# Refining a Nanobody Against a DUF2019 Domain-Containing Protein

The target is a DUF2019 domain-containing protein from Actinomycetes, possibly a single domain of it. The binder is a nanobody, and both chains are numbered sequentially rather than by an antibody scheme.

Target sequence: MTSSVPPDVPALIERYEALAVAWDTEAVAKRANKIFDQLHAIALHLRPDAEGRKRLEALLAHPNRGVRLKAAGDCLAWASPAAVSALEELVTPRGRHSLSAETTLQEFRAGRMSVDW

Starting nanobody: EVQLVESGGGVVQPGGSLRLSCVASRINFRATSMAWYRQTPGNQRDWLATILSSGGQLYADSVKGRFTVSRDNAKNTVYLQMNSLRPEDTALYYCRDLTGFYWGQGTLVTVSS

Structure prediction before any mutation:
Amino acid sequence: MTSSVPPDVPALIERYEALAVAWDTEAVAKRANKIFDQLHAIALHLRPDAEGRKRLEALLAHPNRGVRLKAAGDCLAWASPAAVSALEELVTPRGRHSLSAETTLQEFRAGRMSVDW
Amino acid sequence: EVQLVESGGGVVQPGGSLRLSCVASRINFRATSMAWYRQTPGNQRDWLATILSSGGQLYADSVKGRFTVSRDNAKNTVYLQMNSLRPEDTALYYCRDLTGFYWGQGTLVTVSS
Repeated sequence: MTSSVPPDVPALIERYEALAVAWDTEAVAKRANKIFDQLHAIALHLRPDAEGRKRLEALLAHPNRGVRLKAAGDCLAWASPAAVSALEELVTPRGRHSLSAETTLQEFRAGRMSVDW
Repeated sequence: EVQLVESGGGVVQPGGSLRLSCVASRINFRATSMAWYRQTPGNQRDWLATILSSGGQLYADSVKGRFTVSRDNAKNTVYLQMNSLRPEDTALYYCRDLTGFYWGQGTLVTVSS
């Protein structure tokens, strides 16, 4: 019944948000991949934690379309209905990240997307 | 770590053809959609084509009919066949893992006379 002390979720979300903005606009592939690795590590810490999941889902309303896309992808690990909705909103109207959002929804709905890594 | 390695770039004349390859490692390739993008200096990476894990293909209007994306799951490889190349196709070409959002290092294509 006893759980370990949870990670500092507010600090992780603040860092995630900043990294997702940087990731979205990074022109150098190696740097973008390093930023993504940090984002993925944060998502792994947040995924098992109920407050972590809630806070990550709050980013689905972020004004930056790249942050919404990245957060939606991470929230699919628990099949978040809010993440599906956020992806649908990125598909239409067409704009930045619409194709990635559409492809992600297609793969997820077909059961072909791996979410357990 | 996930690695995506593009190859097959080079210098060709207008009207020429090239085939790009992207070898993926440390991902479940059969469960992963893959895409090709290109980038010119000072600009964002532009999407060109996507191949779904099912083999389904999507193309940007700018390359439809000239470029073909394909995959060989046994070799963990995605390909971009580029025909009827134009000077405006000159760019650094990247493959991308759409499920993990990783990028390759890029391979340079130069189309000039």

The starting design meets a largely helical surface. In CDR3, Phe101 lies against target Trp23, Phe36 and Leu69, with Tyr102 alongside. Ser33 of CDR1 and Ser53 of CDR2 hydrogen-bond to target Glu107. The framework also takes part: Trp47 rests on target Leu99, Tyr94 and Trp103 cover target Ala29, and Gln44 and Arg45 hydrogen-bond to target loops.

Every structure here is computed, and every verdict on binding comes from a predicted interface rather than an experiment. Each design is made from the best so far, called the parent sequence, and its replacements are carried forward only if it is predicted to improve on that parent.

## Design 1: Thr99→Pro

Thr99 in CDR3 grazes target Met113, Ser114 and Trp117. With proline here, the predicted affinity seems about the same as the parent's. The ring settles against target Met113, apparently making up for the hydroxyl and backbone NH given up. Threonine stays.

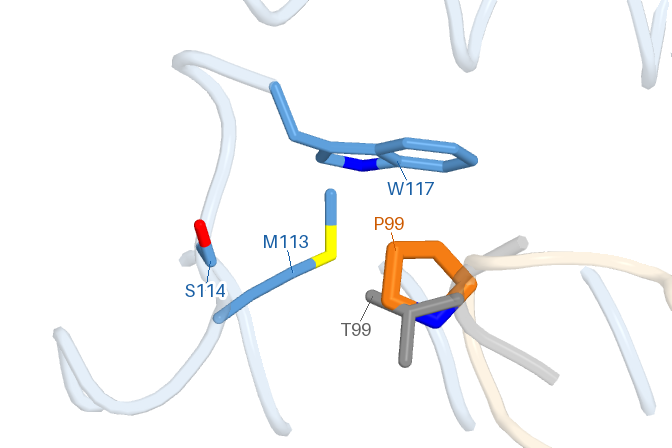
Thr99→Pro near target Met113, Ser114 and Trp117, with the old side chain gray, the new one orange and target residues blue. Dashes in these pictures mark polar contacts in a single prediction; the text follows the consensus of the predictions, so the two can differ.

## Design 2: Phe101→Leu

Phe101 occupies the hydrophobic patch formed by target Trp23, Phe36 and Leu69. When binding is modelled with leucine, the result is a gain. Leucine reaches the same residues, so the contacts do not explain the difference, though the patch evidently does not require a ring. This becomes the parent sequence.

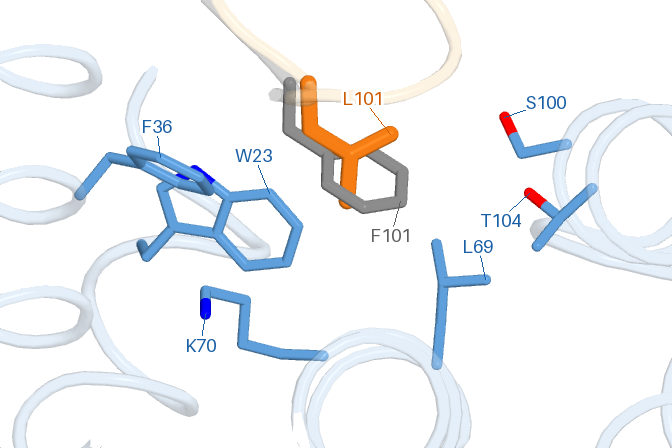
Phe101→Leu among target Trp23, Phe36, Leu69 and their neighbors.

## Design 3: Ser54→Asp and Tyr102→Thr

Ser54 in CDR2 has no lasting contact, whereas Tyr102 spans target Asn33, Phe36, Asp37 and Trp117 and hydrogen-bonds to Asp37. The prediction is severely impaired binding. Thr102 reaches only target Phe36, Asp54 skims target Arg112, and framework Gln39 loses its hydrogen bond to the backbone of target Ala27. Losing the broad tyrosine ring is the likelier cause, although neither replacement is tested alone.

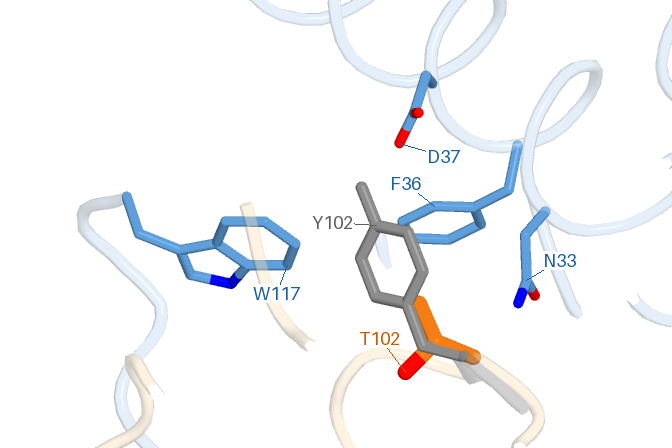
Tyr102→Thr beside target Asn33, Phe36, Asp37 and Trp117.

## Design 4: Ser53→Asp and Gly100→Tyr

Ser53 hydrogen-bonds to both target Glu107 and Arg112, while Gly100 in CDR3 just brushes target Phe36. Carrying this pair, the modelled complex appears far less stable than the parent's. Tyr100 gains contact with target Trp117. Asp53 forms a salt bridge with target Arg112 but also brings its negative charge close to Glu107, and that repulsion may outweigh both gains.

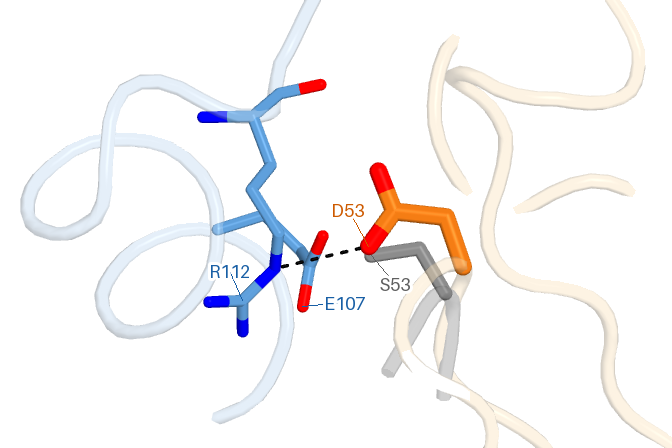
Ser53→Asp with target Glu107 and Arg112.

## Design 5: Ser53→Asp and Leu98→Gly

Aspartate again replaces the hydrogen-bonding Ser53, now with glycine in place of CDR3's Leu98, which leans on target Thr103. Predicted affinity is sharply reduced. The nanobody shifts, Asp53 merely rests against target Arg112, and Gly98 hardly reaches Thr103. Lost hydrogen bonds and a looser CDR3 could both contribute.

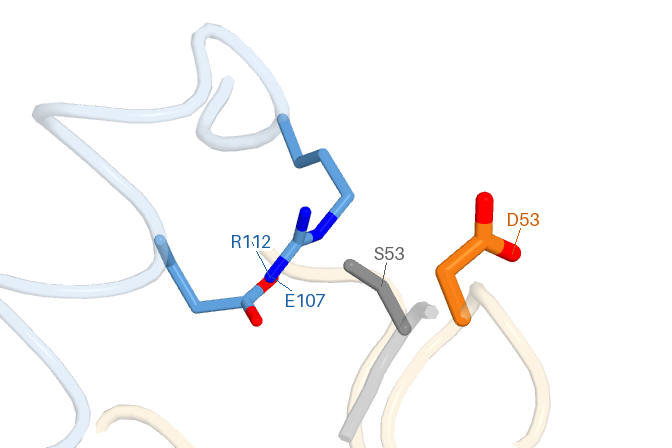
Ser53→Asp near target Glu107 and Arg112.

## Design 6: Ser53→Lys

Here the serine linking target Glu107 and Arg112 is the only residue changed. Its replacement by lysine gives a much lower predicted affinity. Lys53 lies against the like-charged target Arg112, and the serine's hydrogen bonds are gone. A small hydroxyl can donate to an acid and accept from a base, which probably suits this spot better than either charge.

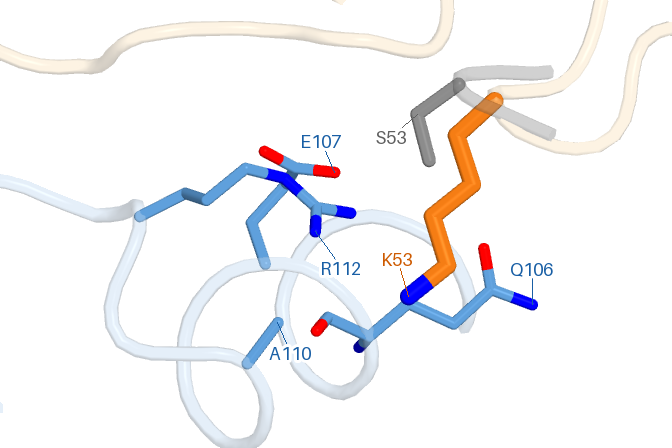
Ser53→Lys near target Gln106, Glu107, Ala110 and Arg112, with the old binder laid onto the new pose.

## Design 7: Thr50→Trp and Thr99→Asn

Thr50 in CDR2 lightly touches target Leu99, and Thr99 has no persistent partner in this parent. Computed binding shows a large loss. Trp50 presses against target Leu99 and Thr103, and Asn99 grazes target Met113, Ser114 and Trp117, but Leu101 parts from target Leu69. The bulky indole may keep CDR3 from seating fully in the hydrophobic patch.

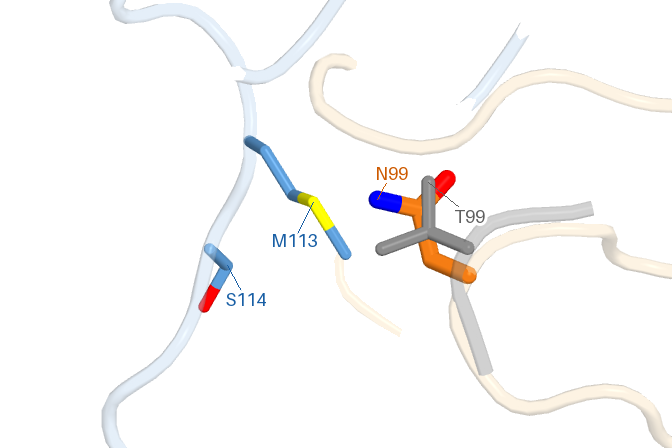
Thr99→Asn beside target Met113 and Ser114.

## Design 8: Ser53→Asn, Gly100→Asn and Tyr102→Ile

These replacements affect Ser53's bonds to target Glu107 and Arg112, Gly100's faint contact with target Phe36, and Tyr102's surface from target Asn33 to Trp117. Modelling indicates greatly impaired binding. No reliable arrangement of the complex emerges, so new contacts cannot be read. Disturbing CDR2 and CDR3 together may leave too little to fix the nanobody's position.

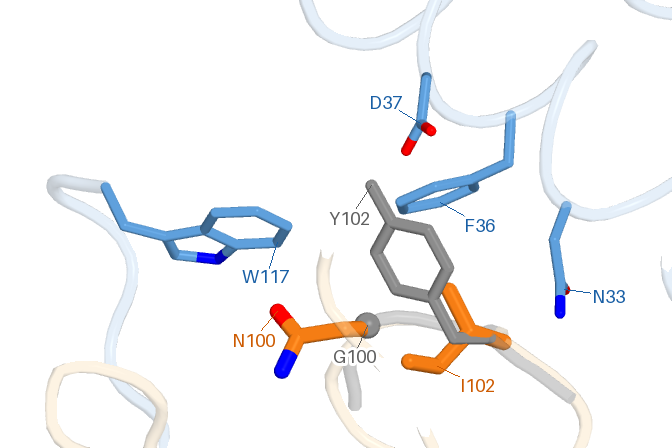
Tyr102→Ile and Gly100→Asn with target Asn33, Phe36, Asp37 and Trp117.

## Design 9: Ser33→Asp, Thr50→Val and Ser53→Trp

In this parent, Ser33 rests on target Thr103, Thr50 skims target Leu99, and Ser53 bridges target Glu107 and Arg112. With these replacements, the predicted complex looks much less stable. Val50 meets target Leu99 more closely, but Asp33 crowds the like-charged Glu107, and Trp53 lies on Arg112 without the serine's hydrogen bonds. Both changes around target Glu107 are plausible causes.

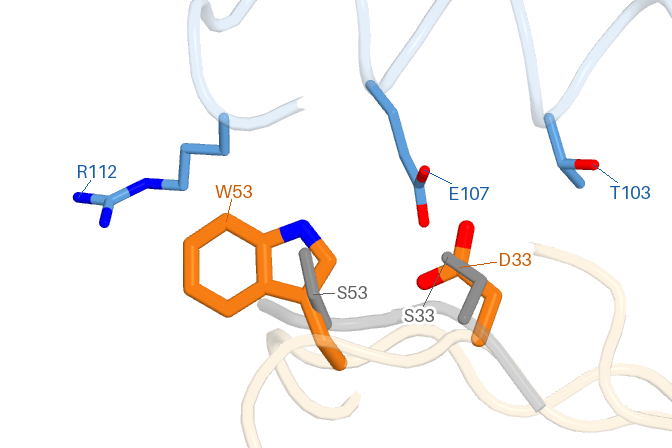
Ser53→Trp and Ser33→Asp near target Thr103, Glu107 and Arg112.

## Design 10: Arg96→Thr and Tyr102→Leu

The nanobody's Arg96, in CDR3, lightly contacts target Trp23 and Ser100, and Tyr102 covers the surface around target Phe36. Expected affinity falls steeply. The placement of the nanobody becomes too uncertain to assign contacts. This fits a need for tyrosine at 102, but shortening the arginine may matter too.

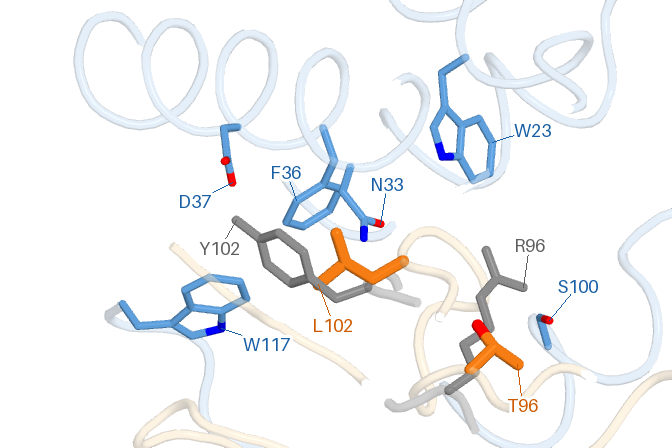
Tyr102→Leu and Arg96→Thr with target Trp23, Asn33, Phe36, Asp37, Ser100 and Trp117.

## Design 11: Ser33→Tyr, Ser54→Thr and Leu98→Val

Ser33 and Leu98 both touch target Thr103, while Ser54 has no regular partner. The variant's predicted affinity seems far below the parent's. Again there is no trustworthy binding geometry. Tyrosine may be too large for position 33, but its effect cannot be separated from the others.

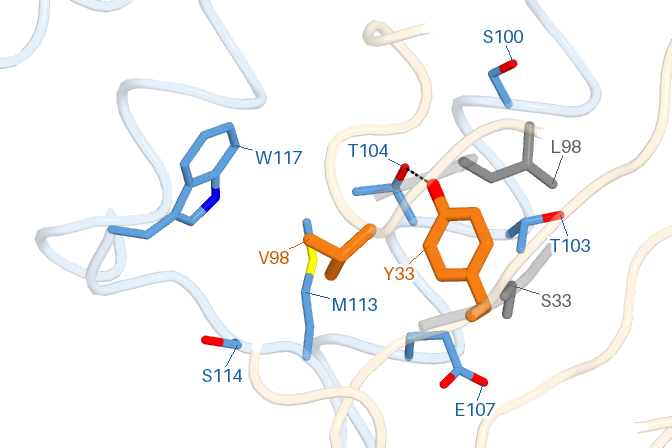
Ser33→Tyr and Leu98→Val near target Thr103, Glu107 and surrounding residues.

## Design 12: Leu98→Glu and Gly100→Arg

Leu98 sits against target Thr103, and Gly100 only grazes target Phe36. Modelled binding shows a gain over the parent. Glu98 hydrogen-bonds to target Ser100, Arg100 lies against target Trp117, and framework Trp103 gains contact with target Asn33. Arginine's long, cationic side chain is a good general match for an indole ring.

Meanwhile, Leu101 leaves target Phe36 and Tyr102 loses its hydrogen bond to target Asp37, so that bond appears dispensable. Neither replacement can be credited alone, and both enter the parent sequence.

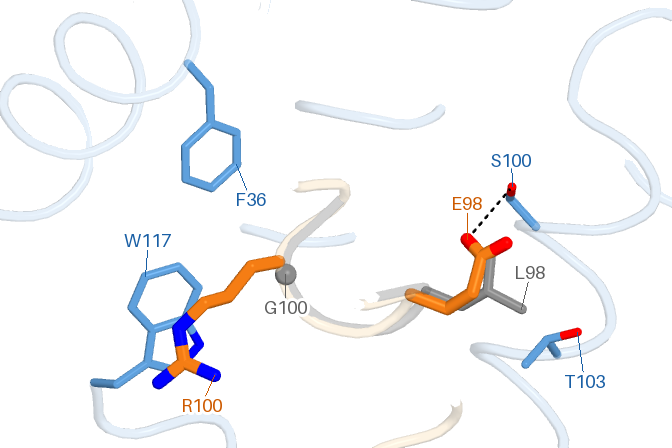
Leu98→Glu and Gly100→Arg with target Phe36, Ser100, Thr103 and Trp117.

## Design 13: Ala31→Lys, Leu58→Lys and Leu101→Tyr

Ala31 in CDR1 brushes target Arg112 and Met113, Leu58 in CDR2 brushes target Leu99 and Thr103, and Leu101 contacts target Trp23 and Leu69. The prediction is improved binding. Lys58 forms a salt bridge with target Glu102 and a hydrogen bond with Gln106. Tyr101 keeps the leucine's contacts, reaches target Ser100 and hydrogen-bonds to Thr104. Lys31 lies along target Arg112 despite their shared charge.

The nanobody's Arg96 also gains a hydrogen bond to target Ser100, while its Trp103 loses the packing against target Asn33. The new polar pairings probably account for the gain, though their shares are unknown. All three replacements are carried forward.

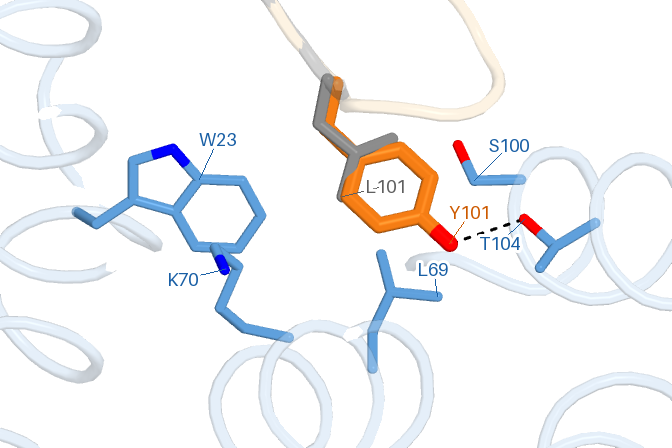
Leu101→Tyr among target Trp23, Leu69, Lys70, Ser100 and Thr104.

## Design 14: Glu98→Ser, Thr99→Tyr and Tyr102→Leu

Glu98 hydrogen-bonds to target Ser100, Thr99 now contacts target Glu107 and Met113, and Tyr102 lies on target Asn33 and Phe36. So altered, the computed complex appears far less stable. Tyr99 meets target Met113 and Trp117 and bonds to the backbone of Gly73, and Leu102 keeps the tyrosine's partners. However, Ser98 only skims target Thr103 and Thr104, and both it and the nanobody's Arg96 lack bonds to target Ser100. Losing that network may be costly, as may losing the ring at 102.

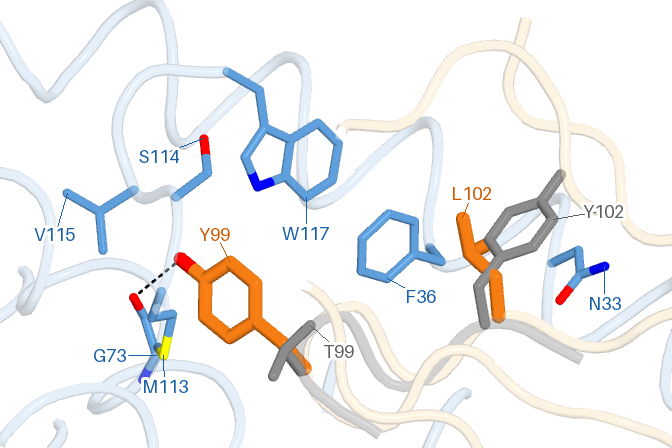
Thr99→Tyr and Tyr102→Leu with target Asn33, Phe36, Gly73, Met113 and Trp117.

## Design 15: Leu52→Ile

Leu52 in CDR2 rests against target Glu107. Predicted affinity with isoleucine is essentially unchanged. Ile52 makes only light contact with target Thr103, Gln106, Glu107 and Arg112. Ser33 loses its packing against target Glu107, and Lys58 its hydrogen bond to target Gln106, suggesting that these contacts have some slack. Leucine is retained.

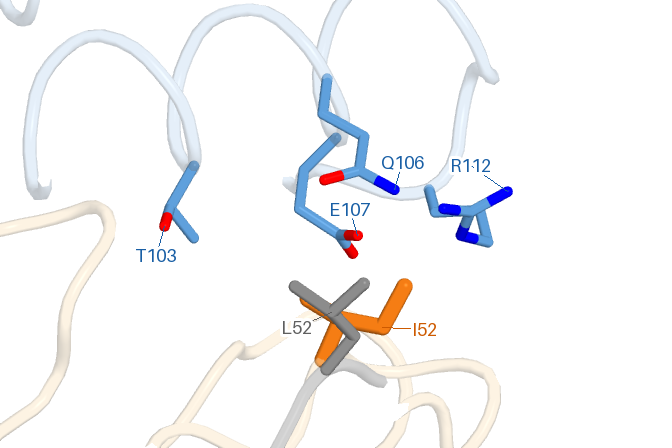
Leu52→Ile near target Thr103, Gln106, Glu107 and Arg112.

## Design 16: Leu52→His, Ser53→Ala and Arg96→Thr

Leu52 touches target Glu107, Ser53 bonds to target Glu107 and Arg112, and the nanobody's Arg96 bonds to target Ser100. The modelled affinity seems much lower than the parent's. His52 and Ala53 make only glancing contacts, and Thr96 makes none that lasts. Ser33 loosens from target Glu107, and the bonds from Lys58 to target Gln106 and from Tyr101 to target Thr104 disappear. Removing polar side chains at both 53 and 96 probably unsettles the wider interface.

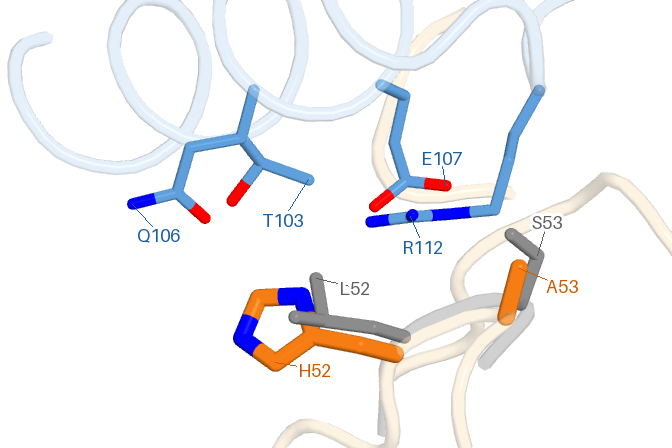
Ser53→Ala and Leu52→His with target Thr103, Gln106, Glu107 and Arg112.

## Design 17: Ser33→Asn and Gly55→Arg

Ser33 now fits against target Glu107 and hydrogen-bonds to it, while Gly55 in CDR2 has no stable contact. Predicted binding shows a loss relative to the parent. Asn33 only grazes target Thr103 and Glu107, and Arg55 finds no partner. Ser53 loses its backbone bond to target Glu107 and its bond to Arg112, and Lys58 its bond to target Gln106. Either a larger residue at 33 or the loss of a flexible glycine could displace CDR2.

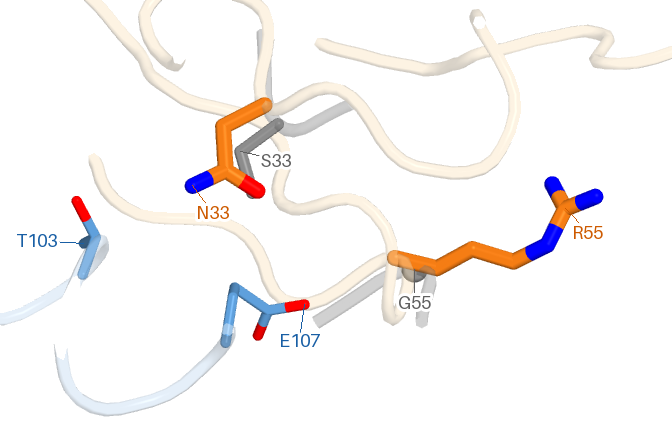
Ser33→Asn near target Thr103 and Glu107.

## Design 18: Ser53→Tyr and Thr99→Pro

Ser53 holds target Glu107 and Arg112 through hydrogen bonds, and Thr99 contacts target Glu107 and Met113. Modelling points to impaired binding. Pro99 keeps the threonine's contacts, whereas Tyr53 simply lies against target Arg112. Proline alone was roughly neutral in an earlier parent, so the serine's lost bonds are the likelier cause.

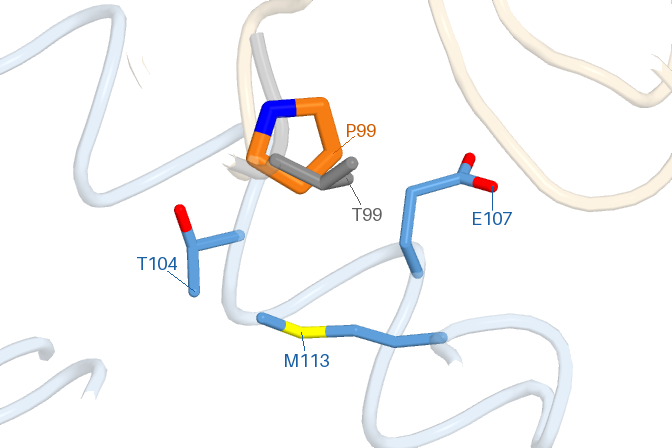
Thr99→Pro beside target Thr104, Glu107 and Met113.

## What the target asks of a binder

The best design is Design 13, which differs from the start by Ala31→Lys, Leu58→Lys, Leu98→Glu, Gly100→Arg and Phe101→Tyr, the last by way of leucine. Its interface is confidently modelled, and its predicted binding is far better than the starting design's.

Final nanobody: EVQLVESGGGVVQPGGSLRLSCVASRINFRKTSMAWYRQTPGNQRDWLATILSSGGQKYADSVKGRFTVSRDNAKNTVYLQMNSLRPEDTALYYCRDETRYYWGQGTLVTVSS

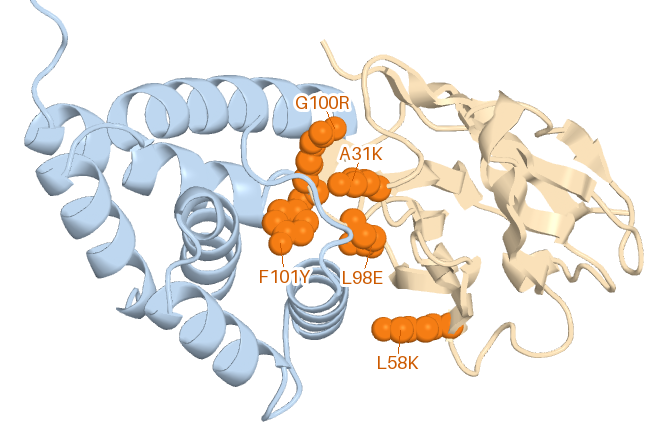
The final complex, with the target pale blue, the binder pale orange and side chains that differ from the start as orange spheres.

The predictions favor small hydroxyl side chains facing target Glu107. Every design that replaces Ser53 or Ser33 fares worse, although only Ser53→Lys is tested alone. Charge and bulk are best avoided at both positions. Nearby, position 52 accepts leucine or isoleucine, and lysine at 58 complements target Glu102.

In CDR3, the favored combination has Arg96 and Glu98 bonding to target Ser100, Arg100 against target Phe36 and Trp117, and threonine or proline at 99. Position 101 needs a hydrophobic body for target Trp23 and Leu69, and tyrosine adds a hydroxyl for target Thr104. Tyrosine is also preferred at 102, over target Asn33 and Phe36, since every design with a smaller residue there fares far worse, always alongside other replacements.

The framework contacts of Gln44, Arg45, Trp47, Tyr94 and Trp103 persist from start to finish, untested by replacement. Overall, the predictions favor adding partners for the target's polar side chains while preserving the serines and the aromatic core, and they argue against extra bulk that costs existing contacts.